Biochemist: The target is cytochrome b-c1 complex subunit 7 from an arthropod: MAFRQFVQKYVATKGVKRWFFNRMAYNQYGLYRDDLFYETPEVQEAVRRLPQEIQDARVYRIQRAFQLSISQSVLPKEEWTKFEDDLSNHYLQPYIDEVKREKKEKDLWAKMH

The starting nanobody, numbered sequentially along its chain, is: QVQLVETGGGLVQAGGSLRLSCVASGGSFNPFFQGWFRQAPGKERDFVAGIMVIGNKTYYQDSVKGRFTISRDNAKNTVYLQMNSLKPEDTAVYYCKANVVRLGGDISIGPVWGRGTLVTVSS

Predicted structure:
Amino acid sequence: MAFRQFVQKYVATKGVKRWFFNRMAYNQYGLYRDDLFYETPEVQEAVRRLPQEIQDARVYRIQRAFQLSISQSVLPKEEWTKFEDDLSNHYLQPYIDEVKREKKEKDLWAKMH
Amino acid sequence: QVQLVETGGGLVQAGGSLRLSCVASGGSFNPFFQGWFRQAPGKERDFVAGIMVIGNKTYYQDSVKGRFTISRDNAKNTVYLQMNSLKPEDTAVYYCKANVVRLGGDISIGPVWGRGTLVTVSS
């Protein structure tokens, strides 16, 4: 079991993640991976909890991607989201995880009462 | 590989309504933007309505705001344009567009467009 977990971790290296990143195209619109979550109730709540500066930056990036989409263009290449910046900026995931954990606890409590 | 097909166009009298549908098929479909554009004869293709699937926010050209409604059905990979209170100036070929997140070895990075559906509004 530990050996298999090590192999899976090794295969999912930074080089493999970079390869996938370069094929997904969202970076050309200045987006981060965490911008791409669909708006479920949990995601909506997670976004509401973000620090205001991060919320504002997210709104800006999405609006910019919208403008690029309607003008049928992409950002200049020097402005594309960089892999290292994206990898280090999974800003929404921790909030999503917390919201989901709270929902499980709420559901368990409701079943007890 | 992904193809978008518009349906629901046709001839309608001013004040009438139409509902356009855009169905995606032929591969993995992971859009972050879906929208409708239109092109009247002799004019450039113009934005009509769009939905940023990320952020779940809709946008409308000012001339259609309040009359047109864009919506999505994730389960069917379909986007709709409900067009109410139609005017002769709404006459155009309507095109569906999607900007998708590519997965795997797809070398095409551009948006996906439909072939268009004609909407004619008579007075």

Structural biologist: Every structure and binding effect here is a computational prediction, not a measurement.

Biochemist: The first candidate edits CDR2, where the binder's Y59 rests against target F66. Should Y59→T be avoided?

Structural biologist: Not necessarily; it's predicted to be neutral. Threonine touches target F66 and I70, so a ring seems dispensable here. The starting design remains the current lead.

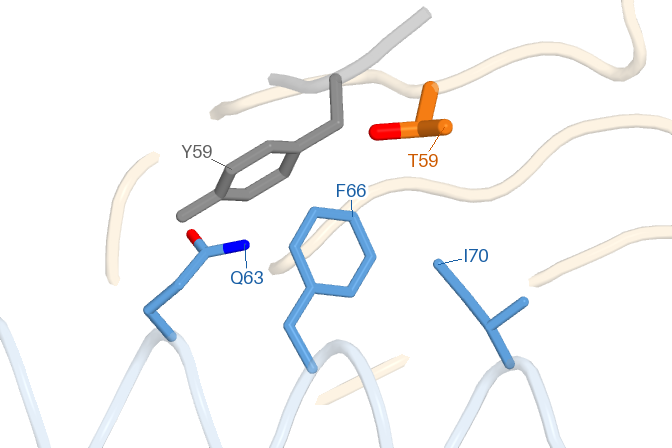
Y59→T beside target F66 and I70, with the old side chain gray, the new one orange and target residues blue. Dashes in these pictures mark polar contacts in a single prediction; the text goes by what most predictions agree on, which may be fewer bonds.

Biochemist: In CDR2, M52 contacts target I62, A65 and F66. Does the M52→N variant outperform the current lead?

Structural biologist: No, they perform alike in the predictions, so the lead stands. The shorter, polar asparagine keeps only F66, but the pose shifts and binder F32 reaches target A65, perhaps compensating.

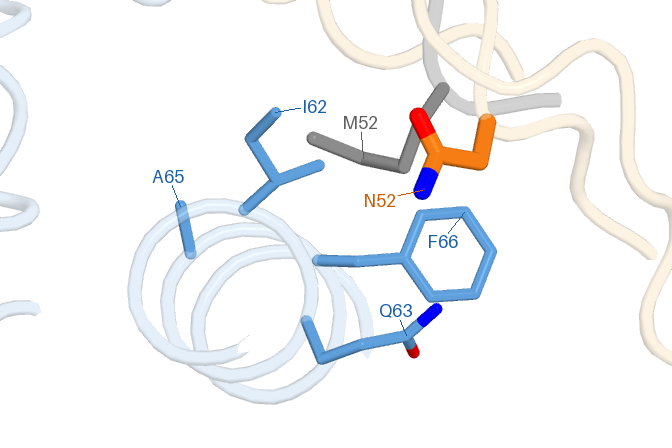
M52→N near target I62, A65 and F66.

Biochemist: In CDR3, V100 grazes target M24 and R102 lies against it. Tell me if V100→S with R102→H compromises binding.

Structural biologist: Yes, predicted binding is compromised, and both are dropped. No reliable pose emerges. Shorter or more polar side chains may cover methionine poorly, but neither edit can be singled out.

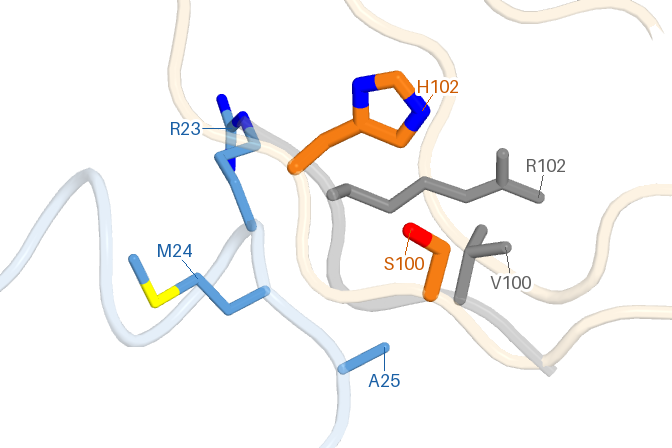
V100→S and R102→H near target R23, M24 and A25.

Biochemist: K57 in CDR2 brushes target Q63, while I109 in CDR3 makes no lasting contact. How do K57→Q and I109→T together alter recognition?

Structural biologist: Predicted recognition improves, and this becomes the current lead. Neither new residue touches the target consistently, so the contacts don't explain the gain.

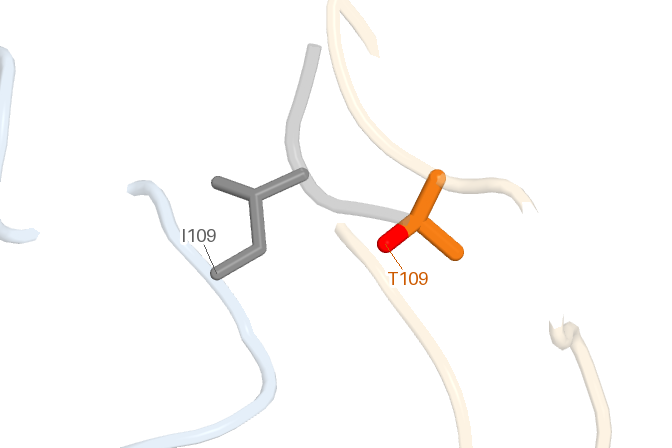
I109→T, with the old binder laid onto the new pose and no target residue close enough to draw.

Biochemist: In CDR1, P31's backbone hydrogen-bonds to target Y38, and F33 meets target F66, S69 and I70. Statement: P31→T with F33→I would impair recognition. True?

Structural biologist: True, predicted recognition is severely impaired, and the pair is discarded. The binder cannot be placed with confidence. Losing proline's rigidity, the aromatic ring or both could be responsible.

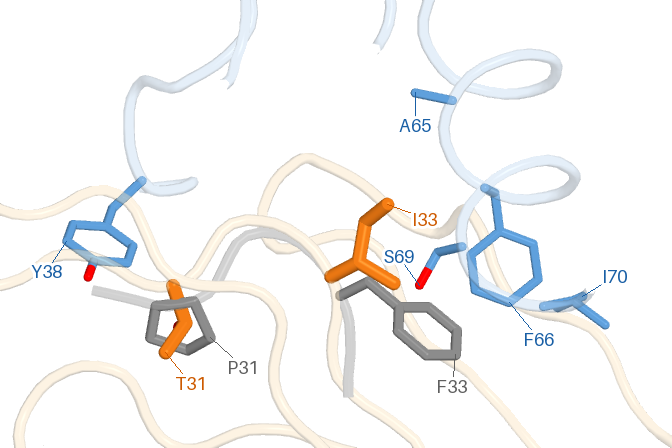
P31→T and F33→I near target Y38, F66, S69 and I70.

Biochemist: In CDR2, I54 nestles among target L31, D35, L36, Y38 and I62, and Y59 touches F66. Say we engineer in I54→F and Y59→N. Gain, loss, or no real change?

Structural biologist: A predicted loss, so neither stays. Binder N59 reaches target F66 and I70, while binder F54 contacts only target L36, F37 and Y38. The binder's P31 loses its hydrogen bond too. Since position 59 tolerated threonine, I suspect the ring fits isoleucine's niche poorly.

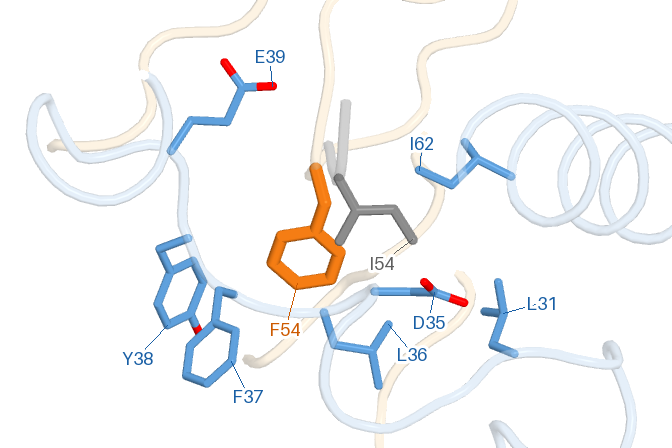
I54→F among target L31, L36, F37, Y38 and I62.

Biochemist: N30 in CDR1 only skims target Y38. Should N30→Y be avoided?

Structural biologist: No, it boosts predicted binding and joins the current lead. Tyrosine lies against target L36 and Y38 and hydrogen-bonds to the L36 backbone. Binder F32 and V101 also reach target Y26. The ring probably covers hydrophobic surface that asparagine left open, with the hydroxyl anchoring it.

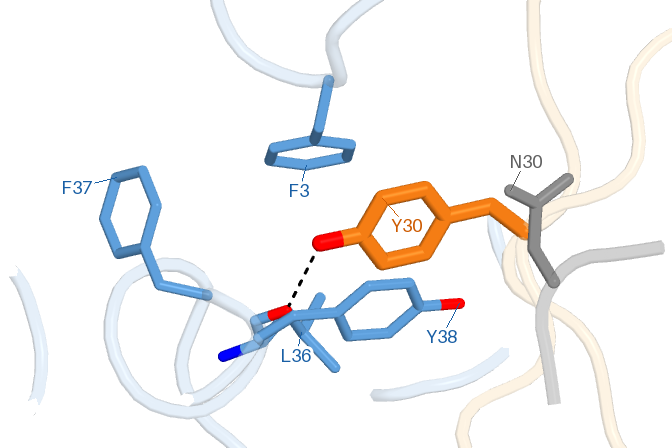
N30→Y beside target L36, F37 and Y38.

Biochemist: Y30 now holds those contacts, and G50 in CDR2 lightly touches target F66. Does a variant with Y30→L and G50→P outperform the current lead?

Structural biologist: No, it's predicted to underperform badly and is set aside. No dependable pose appears. Leucine cannot make tyrosine's hydrogen bond, and proline may distort the strand at position 50; either could matter.

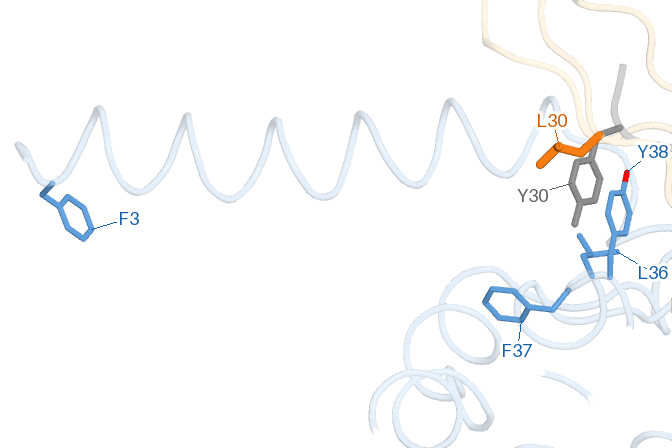
Y30→L near target L36, F37 and Y38.

Biochemist: F32 in CDR1 sits among target Y26, Y29, L31 and L36. R102 leans on target M24, and their backbones hydrogen-bond. Tell me if F32→Y with R102→Y compromises binding.

Structural biologist: Yes, predicted binding is heavily compromised, so the lead stands. The pose becomes uncertain. A hydroxyl may be unwelcome in that hydrophobic cluster, or a ring may disturb CDR3's fit against M24.

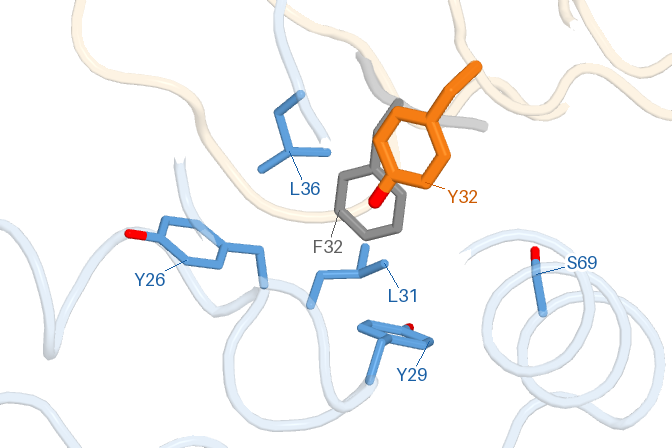
F32→Y among target Y26, Y29, L31 and L36.

Biochemist: Back to binder F33, against target F66, S69 and I70. How does F33→L alone alter recognition?

Structural biologist: Predicted recognition worsens sharply, with no trustworthy pose, so phenylalanine stays. Leucine is hydrophobic too, which suggests this helix face needs the ring's size and flatness. That fits the earlier result involving isoleucine.

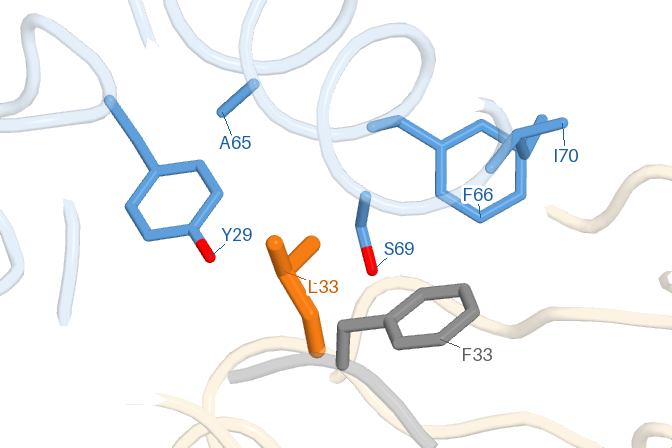
F33→L facing target F66, S69 and I70.

Biochemist: V53 in CDR2 contacts target Y38. N99 in CDR3 touches target Y29 and hydrogen-bonds to S69. Statement: V53→L with N99→L would impair recognition. True?

Structural biologist: True, the predicted impairment is large, and both are rejected. The leucines keep the same neighbours, but the bond to target S69 disappears, as does binder R102's backbone bond. Leaving serine without its polar partner is a plausible cost, though V53→L may contribute.

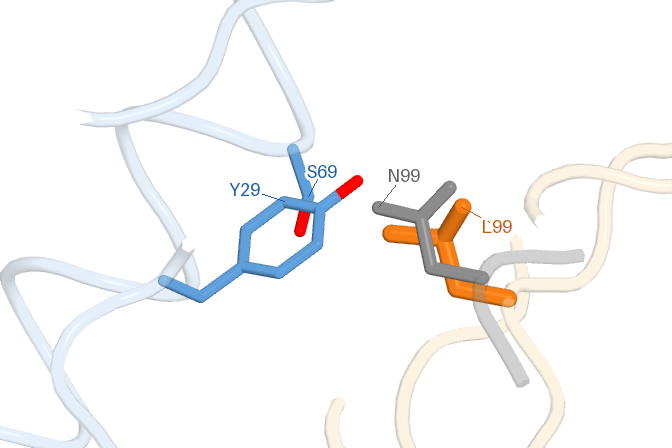
N99→L beside target Y29 and S69.

Biochemist: Binder P31 bonds to target Y38, and binder R102 to target M24. Say we introduce P31→T and R102→E. Gain, loss, or no real change?

Structural biologist: A large predicted loss, so the lead is unchanged. Both new residues merely graze their partners, and both backbone hydrogen bonds vanish. These side chains may help position their loops, but their effects aren't separated.

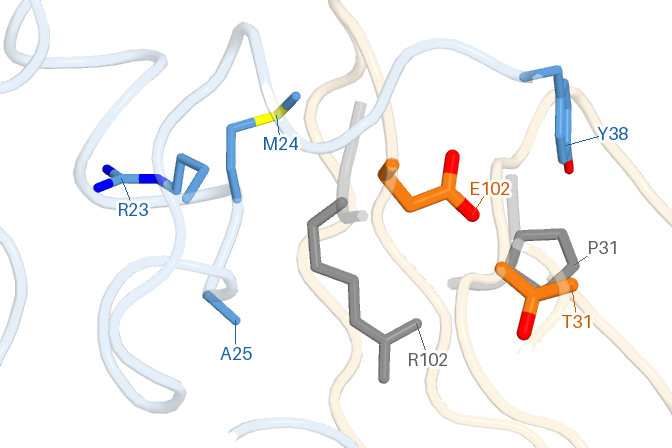
P31→T and R102→E near target Y38, R23 and M24.

Biochemist: In CDR2, Q57 brushes target Q63 and F66, while Y59 rests on F66 and I70. Should Q57→K with Y59→R be avoided?

Structural biologist: No, the pair boosts predicted binding and gives the new current lead. The restored lysine just skims target F66, and arginine keeps F66 and I70. Its long stem can lie along hydrophobic groups with its charge exposed, but the contacts don't explain the gain or credit either edit.

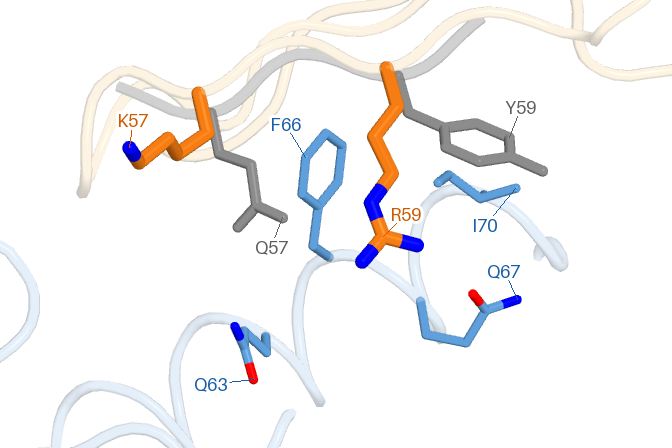
Q57→K and Y59→R near target Q63, F66, Q67 and I70.

Biochemist: G55 in CDR2 grazes target E39, and T109 in CDR3 grazes target A25 and Q28. Does G55→S with T109→I outperform the current lead?

Structural biologist: No, predicted binding is similar, and neither is kept. Serine brushes target E39 and I62, and isoleucine has threonine's faint contacts. Both seem too peripheral to matter much.

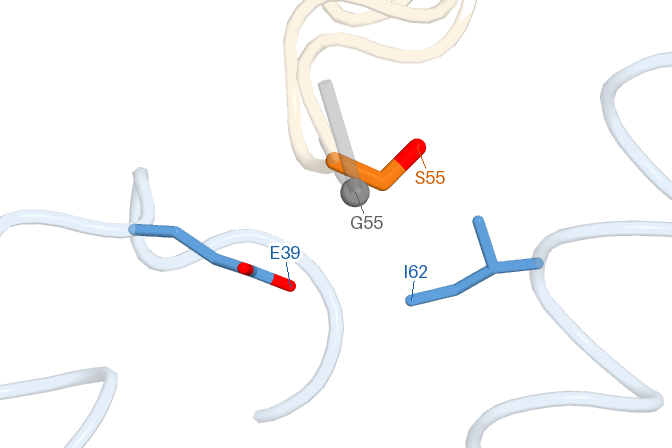
G55→S near target E39 and I62.

Biochemist: Binder Y30 lies on target L36 and Y38, bonding to the L36 backbone, and binder V101 touches target M24 and L36. Tell me if Y30→F with V101→L compromises binding.

Structural biologist: Yes, predicted binding falls steeply, so both are dropped. Phenylalanine adds target F37 and leucine adds target Y26, yet the hydrogen bonds from binder positions 30 and 31 are gone. The missing hydroxyl may be the cause, though the bulkier leucine could also displace the loops.

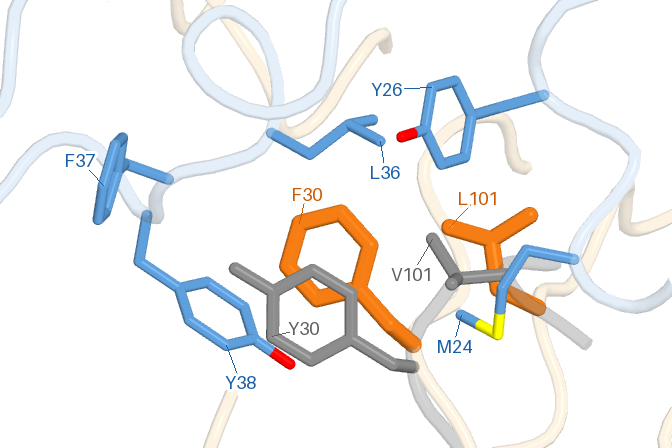
Y30→F and V101→L near target M24, Y26, L36, F37 and Y38.

Biochemist: S108 in CDR3 has no persistent target contact. How does S108→D alter recognition?

Structural biologist: Predicted recognition is essentially unchanged, as is the lead. Aspartate stays clear of the target too, presumably leaving its charge in solvent.

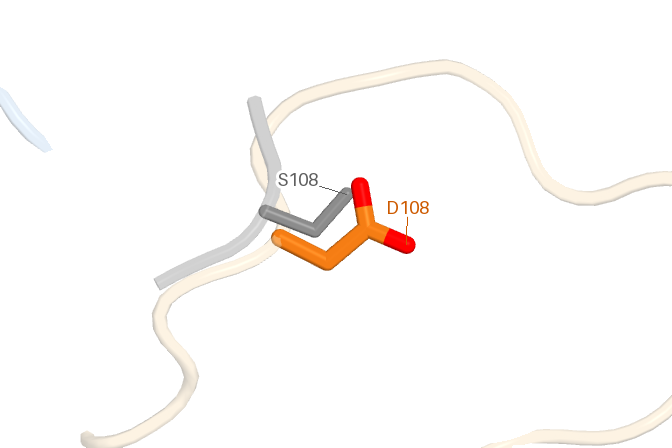
S108→D, with no target residue close enough to draw.

Biochemist: Binder G55 skims target E39, and binder R59 contacts target F66 and I70. Statement: G55→Y with R59→T would impair recognition. True?

Structural biologist: True, predicted recognition is greatly impaired, and the pair is rejected. Threonine keeps both contacts, while tyrosine presses on target I62 and binder I54 loses target L31. Threonine at 59 and serine at 55 were tolerated earlier, so I suspect tyrosine's bulk, though losing arginine may also cost.

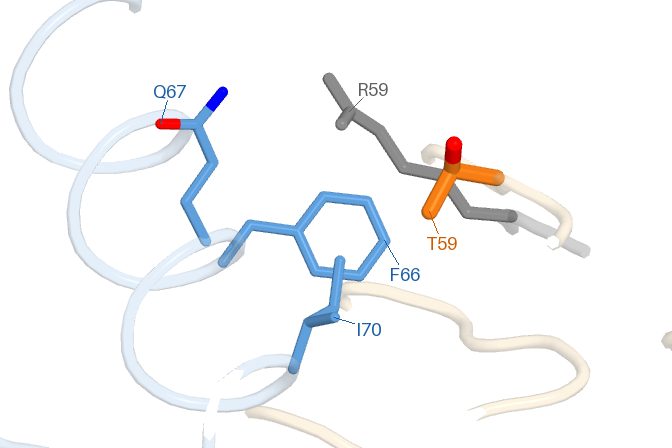
R59→T beside target F66, Q67 and I70.

Biochemist: Which design is best overall?

Structural biologist: The current lead, which differs from the start by N30→Y, Y59→R and I109→T. Its predicted binding is far better, and its modelled interface is confident: QVQLVETGGGLVQAGGSLRLSCVASGGSFYPFFQGWFRQAPGKERDFVAGIMVIGNKTRYQDSVKGRFTISRDNAKNTVYLQMNSLKPEDTAVYYCKANVVRLGGDISTGPVWGRGTLVTVSS

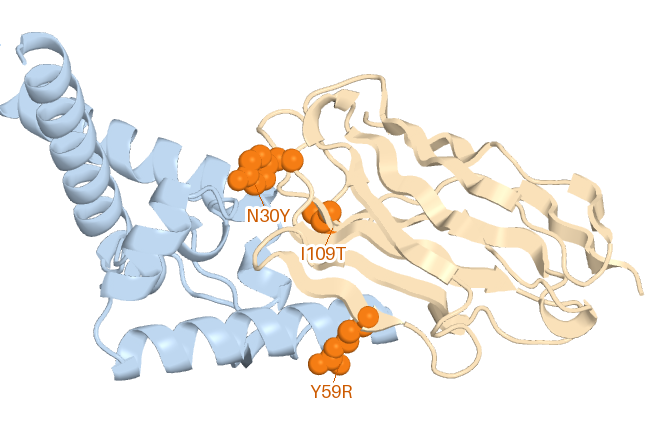
The final complex, target pale blue and binder pale orange, with side chains that differ from the start as orange spheres.

Biochemist: What does this target want from a binder?

Structural biologist: The predictions favor hydrophobic coverage secured by hydrogen bonds. The clearest evidence supports tyrosine at binder position 30, against target L36 and Y38, and phenylalanine at 33, against target F66 and S69. Paired edits suggest keeping the binder's P31 for its bond to target Y38, F32 and I54 for the hydrophobic patch around target L31 and L36, polar N99 for target S69, and V101 and R102 for target M24. Binder framework residues F37, F47 and W113, all unedited, cover target I70 and Q72.

Binder positions 52, 108 and 109 look more permissive, as does 59, where the best design has arginine. The predictions argue against an aliphatic residue at 33 and, less conclusively, against bulky rings at 54 or 55 and trading hydrogen bonds for extra hydrophobic contact.